Sequence variants of a minibinder against a cAMP-binding protein

The target is a cAMP-binding protein from Pseudomonadota.

Target sequence: MNLIELFRHETDVAAIPAGQAVFRAGEPGNVMYVLISGTADVMVGDVVVERAEPGALLGEMALVEHAPRTATVTAVRDCVLVPIDAARFHFLVQQTPYFATHVMKVMAERLRKMDLRLLEAQAKKPG

Starting binder sequence: HILTPRERAVTRARYNLRYVKALRRFVQYILKQAEGDPGGGVEAEAARKFIAKIDRTKAKLEAFLAS

Backbone model:
């Protein structure tokens, strides 16, 4: 089971057309999202720092940092996302079997991508 | 203004360093919940192992940014 399957029948969804922002850097943010369908880019300026595919988490830093958005998330294809505020996140962690495990699996894959990108950047370093 | 490949990699690494620090706090929350829950030992051990993995990636990001 993955996060998409957990939210398959969710009716509280955001639909964001291709080219539009899910959220922008500098905005206040207290909601995270699960990407159900589509593709989105996480951007700092014009640098894509992550490409989100279905099952990915977006904006989860806001639930921990209580700070403005650090990146802009732009839909590359039409996106459907499930919004999760802090109260709902806390409830899911405590009451939904394996939710925290699924979240950790998604985040572990992102760590693996970070390690790979660092290795690639170091291999291309001049000298 | 066009960024070089290194400048792009530095931008990603700075963002990812901030992200892994936030992620660490999130996983600590999970660990605290699992430690307070009867039968949460497996989840707590998974969270401890994941914190160790986060710390290794954090160290790699810090080393890259210092280079």
């Amino acid at each position: 089971m993955n996060l998409i399957e957990l939210f398959r029948h969710e009716t509280d969804v955001a639909a964001i057309p291709a080219g539009q922002a899910v959220f922008r850097a500098g905005e206040p943010g207290n909601v995270m999202y699960v990407l159900i369908s589509g593709t989105a880019d996480v951007m700092v300026g014009d640098v894509v720092v992550e490409r989100a595919e279905p099952g990915a988490l977006l904006g989860e830093m806001a639930l921990v940092e209580h700070a403005p958005r650090t990146a802009t998330v732009t839909a590359v294809r039409d996106c459907v996302l499930v919004p999760i505020d802090a109260a709902r996140f806390h409830f899911l962690v405590q009451q939904t079997p394996y939710f925290a495990t699924h979240v950790m699996k998604v985040m572990a894959e992102r760590l693996r991508k970070m390690d790979l990108r660092l290795l690639e950047a170091q291999a291309k370093k001049p000298g | 203004h066009i960024l070089t490949p290194r400048e792009r990699a530095v931008t990603r690494a700075r963002y990812n360093l901030r992200y892994v620090k936030a992620l660490r706090r999130f996983v600590q929350y999970i660990l605290k919940q699992a430690e307070g829950d009867p039968g949460g030992g497996v989840e707590a051990e998974a969270a401890r192992k994941f914190i160790a993995k986060i710390d290794r990636t954090k160290a790699k990001l810090e080393a890259f940014l210092a280079s």

All structures and changes in binding described here are predicted, not measured.

From what the model says, the first round's mutation, N16V, likely diminishes binding by a large margin. N16, in the binder's first helix, rests against target M114, and valine keeps that contact. Nearby, however, binder Y15 loses target T70, binder V20 loses target M114, and binder L23 loses target L111. A side chain that branches so near the backbone may fit poorly here and disturb how the helix sits. The starting design is kept.

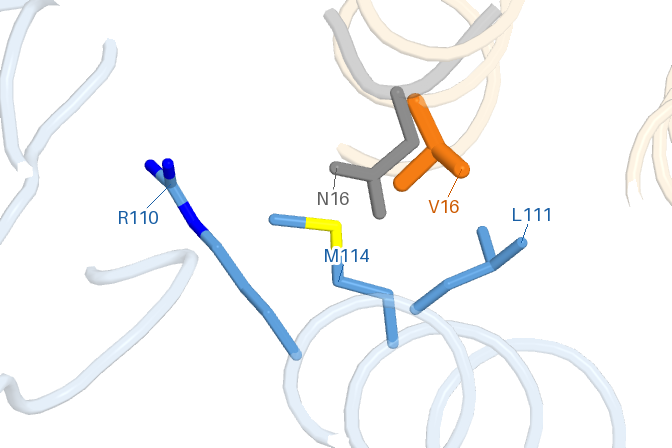
N16V beside target R110, L111 and M114, with the old side chain in gray, the new one in orange and target residues in blue. Dashes in these pictures mark polar contacts in a single prediction; a bond that most other predictions lack is treated as absent in the text.

In round two, the predicted effect of R18K and V20M on binding is neutral. Binder R18 forms a salt bridge with target E65 and lies against M61 and T70, whereas lysine finds no lasting partner despite having the same charge. Methionine at binder position 20, also in the first helix, keeps target M114 and extends to L111. A loss and a gain may cancel, or both may matter little. Neither mutation is carried forward.

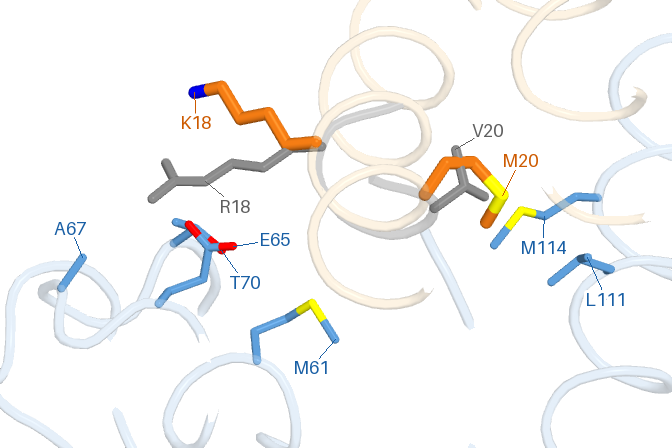
R18K and V20M with target M61, E65, T70, L111 and M114.

With R12S in place, the binder is predicted to match the best design so far. R12, in the binder's first helix, touches target V49 and R117, bringing like charges together. Serine only grazes target V49. Relief from repulsion may make up for the lost packing, and the design stays as it is.

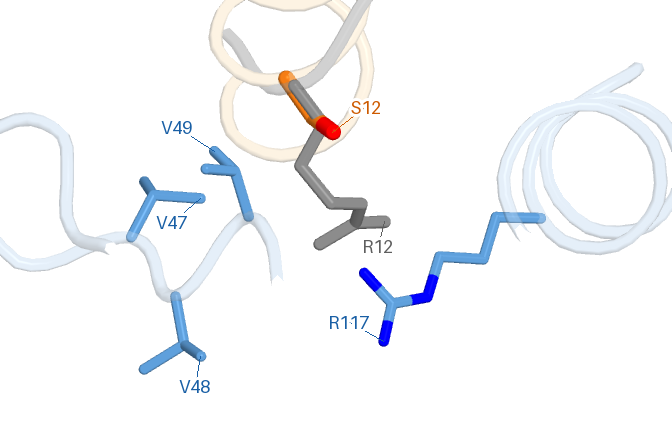
R12S near target V47, V48, V49 and R117.

Swap in R12L instead and the binder ends up weaker in the prediction. Leucine reaches target V49 and R117 as arginine does, but binder Y15 loses target V42 and T70, and binder Y19 no longer lies snugly against target E60. Since serine is tolerated, losing the charge is an unlikely cause; leucine's branched bulk may instead unsettle the tyrosines along the helix. The binder keeps R12.

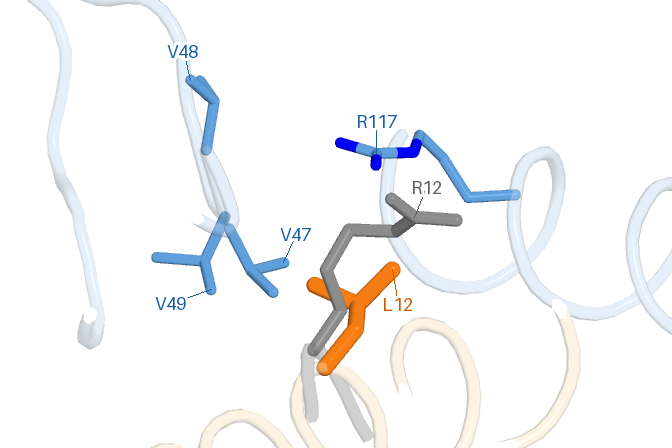
R12L near target V47, V48, V49 and R117.

By the model's reckoning, the T11V variant binds as well as the best design so far. Threonine and valine have similar shapes, and from this first-helix position both meet target V44 and V47, which suggests that the hydroxyl is dispensable. Binder I30 loses its contact with target M104 at no evident cost. The mutation is not retained.

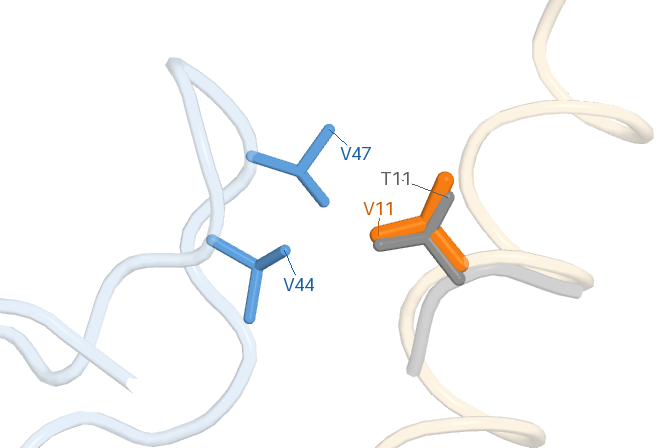
T11V with target V44 and V47.

Round six pairs R6W with K53Q, and the model says that together they likely enhance binding. Binder R6, early in the first helix, holds a positive charge near target K125. Tryptophan removes that charge and lays a broad ring against target K125 and P126. In the binder's second helix, K53 only brushes target L111, while glutamine settles against both L111 and A108 and hydrogen bonds to the A108 backbone. Binder F26, Y29 and Q33 also gain contacts with target L63, F89 and V93, respectively. Less repulsion and a closer fit could both contribute, but neither mutation is tested alone. Both are carried forward in the new best design so far.

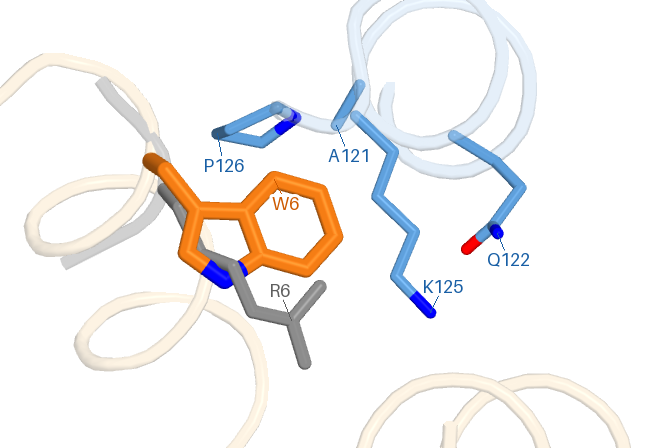
R6W with target A121, Q122, K125 and P126.

The computed effect of Y15L on binding is negative. From the binder's first helix, Y15 spans a largely nonpolar patch made of target V42, V44, V49, T70 and A71. Leucine reaches only V44 and V49 in that patch. Binder R8 also loses its hydrogen bond to the backbone of target D46, and binder T11 and R18 part from target V44 and T70, respectively. The site appears to need the ring's reach as well as hydrophobicity, and Y15 stays.

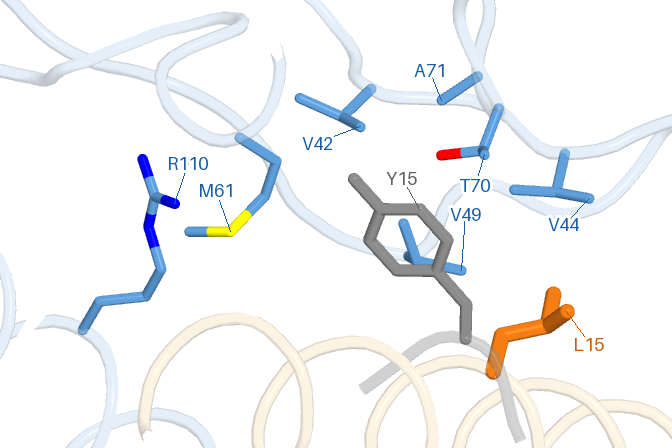
Y15L among target V42, V44, V49, T70 and A71.

With R25V and F64Q in place, the binder is expected to underperform the best design so far. In the binder's first helix, position 25 trades a salt bridge with target E65 for nonpolar contact with target V64. Near the end of the second helix, binder F64 covers target L118, A121 and Q122, of which glutamine keeps only L118. New contacts from binder A9 and R12 do not compensate. Losing the aromatic cover is a plausible cause, though the pair cannot be separated, and both mutations are dropped.

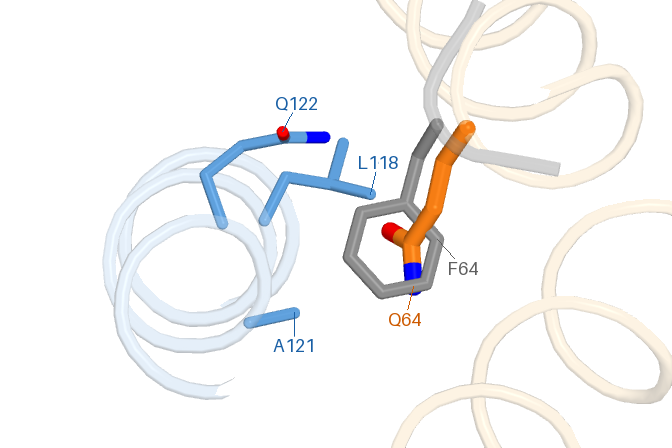
F64Q with target L118, A121 and Q122.

Swap in Y19H and E43Q, and the modelled binding comes out weaker. Binder Y19, midway along the first helix, hydrogen bonds to target E60 and nestles among E60, M61, R110 and M114. Histidine hydrogen bonds to target E60 and R110, but packs less widely and misses M114. Binder Y15, L23 and F26 lose contacts too. Position 43, in the binder's second helix, only skims the target with either side chain, so the smaller ring is the likelier cause, although this round does not isolate it. Neither mutation is kept.

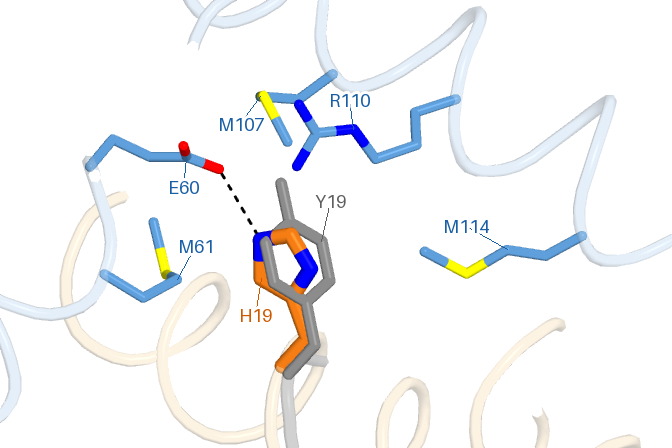
Y19H among target E60, M61, M107, R110 and M114.

The model reckons the F50Y variant as good a binder as the best design so far. F50, in the binder's second helix, faces a nonpolar stretch of target helix comprising M104, M107, A108 and L111. Tyrosine keeps only M104 and A108 there, while binder R25 gains contact with target V64. The added hydroxyl seems to bring no net benefit, and the mutation is set aside.

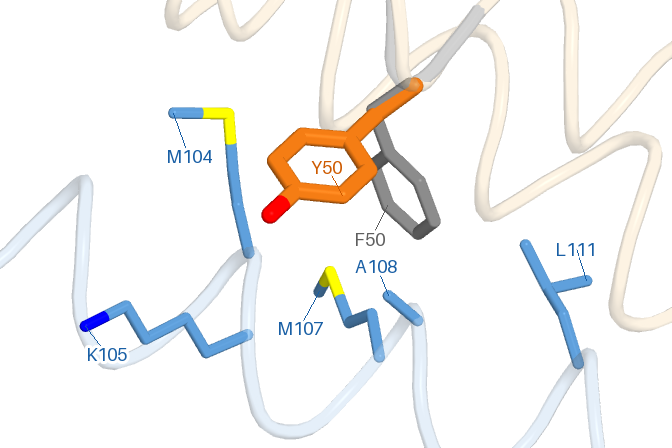
F50Y with target M104, M107, A108 and L111.

Going by the model, R8W with A9I likely diminishes binding. Binder R8, in the first helix, forms both a salt bridge and a backbone hydrogen bond with target D46, and touches V47. Tryptophan lies against target V47 and V48 but gives up those polar links. Isoleucine at binder position 9 stays at the fringe near target A121, much like alanine, and binder Q53 loses its hold on target A108. The acidic target loop probably suits arginine better, though A9I may share the responsibility. Both are discarded.

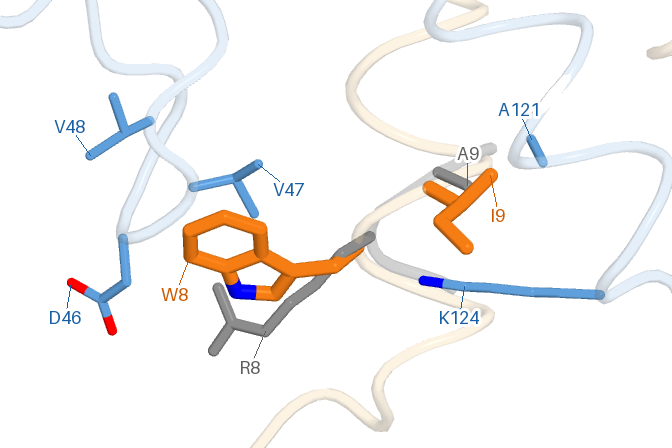
R8W and A9I with target D46, V47, V48, A121 and K124.

In round twelve, the predicted effect of R18V and F26W is neutral. Valine at binder position 18 gives up the salt bridge to target E65 and makes no consistent contact. Further along the first helix, tryptophan keeps target V64 and F89 and adds V103, but loses E60, L63 and M107. Binder Y29 also loses its hydrogen bond to target H90. As in round two, R18 is replaced without a net penalty, suggesting that its salt bridge is not essential, although the partner mutations could mask a cost. The design is unchanged.

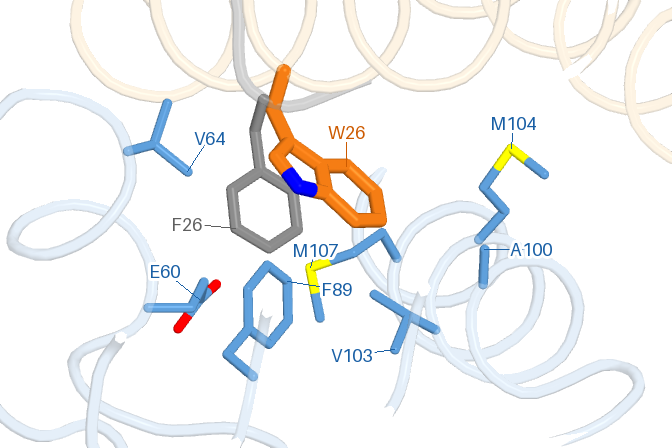
F26W among target E60, V64, F89, V103 and M107.

With F50L in place, the binder is predicted to outperform the best design so far. Leucine keeps phenylalanine's contacts with target M104, M107 and A108 and lets go of L111. On the other binder helix, R25 now leans against target V64 and hydrogen bonds to its backbone. Since leucine itself adds no partner, a smaller aliphatic side chain may simply let the helices seat better. F50L is carried forward with R6W and K53Q.

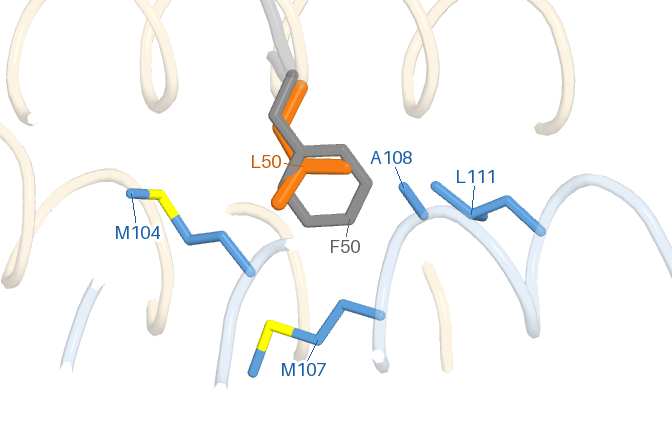
F50L with target M104, M107, A108 and L111.

Swap in S67Q and the computed binding ends up about level with the best design so far. Serine, the binder's last residue, hydrogen bonds to target K125. Glutamine keeps that bond, lies along the lysine and adds a hydrogen bond to target Q122. Such bonds at a chain end may be worth little because they compete with water and restrain a flexible side chain. The binder keeps S67.

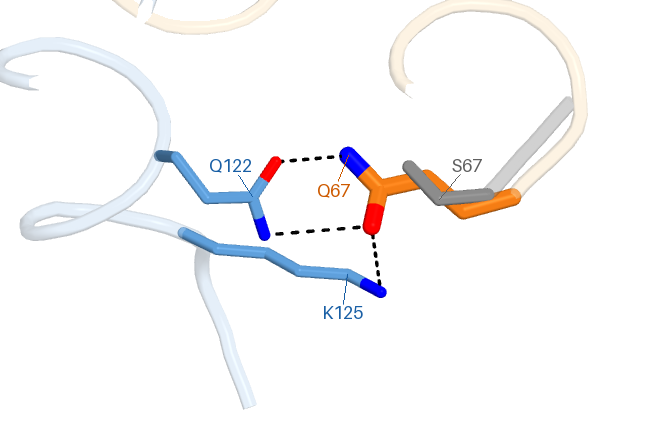
S67Q with target Q122 and K125.

By the model's reckoning, the variant with R25S and F26H binds as well as the best design so far. Serine still touches target V64 but lacks arginine's hydrogen bond to its backbone. Histidine retains phenylalanine's contacts with target E60, L63, V64, F89 and M107, loses M32, and adds a hydrogen bond to the E60 backbone. Binder Y29 shifts its hydrogen bond from target H90 to Q94. These exchanges may roughly balance, and neither mutation is adopted.

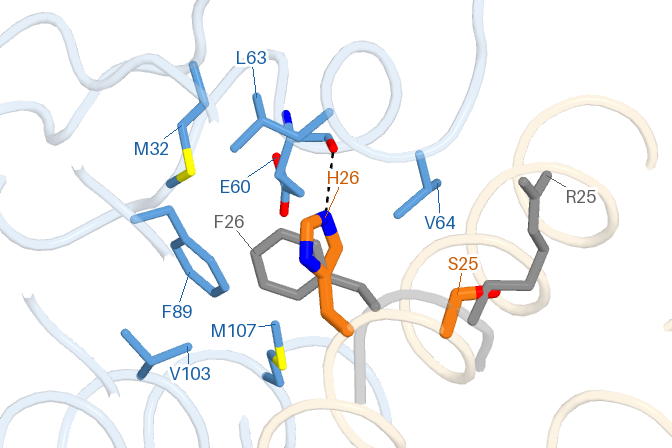
F26H and R25S with target M32, E60, L63, V64, F89 and M107.

From what the model says, L50Y with T57L likely diminishes binding. Tyrosine at binder position 50 loses target M107, as it does in round ten. Further along the second helix, leucine keeps T57's contacts with target L111 and M114 but replaces a hydrogen bond to target D115 with nonpolar contact against that charged residue. Binder Q53 also loses target A108. Earlier rounds favor leucine over tyrosine at position 50, so L50Y could explain the decline by itself, leaving the cost of T57L uncertain. Neither is kept.

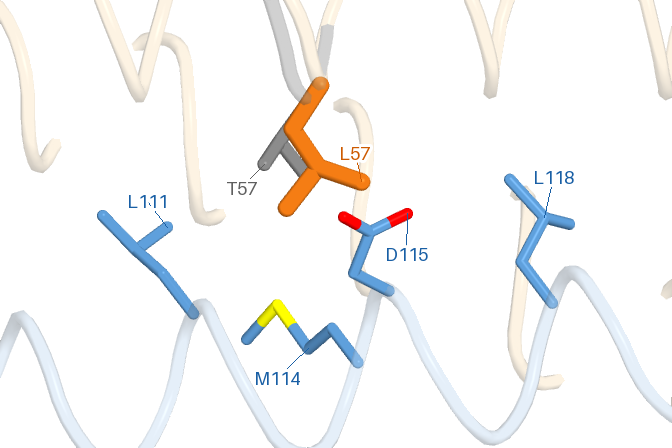
T57L with target L111, M114, D115 and L118.

The best design overall carries R6W, F50L and K53Q. It is predicted to bind far better than the starting design, and its interface is modelled with confidence.

Final binder sequence: HILTPWERAVTRARYNLRYVKALRRFVQYILKQAEGDPGGGVEAEAARKLIAQIDRTKAKLEAFLAS

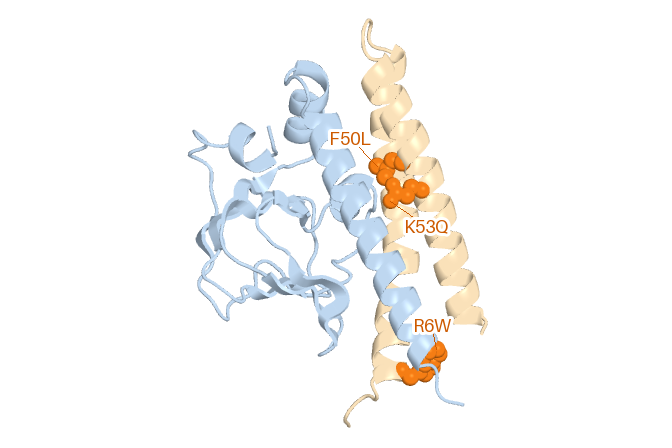
The whole final complex, with the target in pale blue, the binder in pale orange and the side chains that differ from the start as orange spheres.

For this target, the predictions favor a broad nonpolar interface supported by well-placed polar groups. On the binder's first helix, that means large aromatic side chains: Y15 over the target patch around V42, V44 and V49, and Y19 reaching target M114 while hydrogen bonding to E60. They also favor keeping binder N16 beside target M114 and a positive R8 beside target D46. On the second helix, leucine is preferred to either ring tried at position 50, facing target M104, M107 and A108. Binder W6 near target K125 and Q53 at the backbone of target A108 are favored as a pair. An aromatic F64 over target L118 and a polar T57 beside target D115 look worth keeping in the binder, though the evidence comes from paired mutations.

The predictions leave some freedom at binder positions 11 and 67, allow serine at 12, and tolerate certain paired changes at 18, 20, 25 and 26, with only rings tried at 26. They argue most strongly against valine at 16, and also against leucine at 12 or 15. More tentatively, they disfavor shrinking the ring at binder position 19, removing the one at 64, or giving up the charge at 8.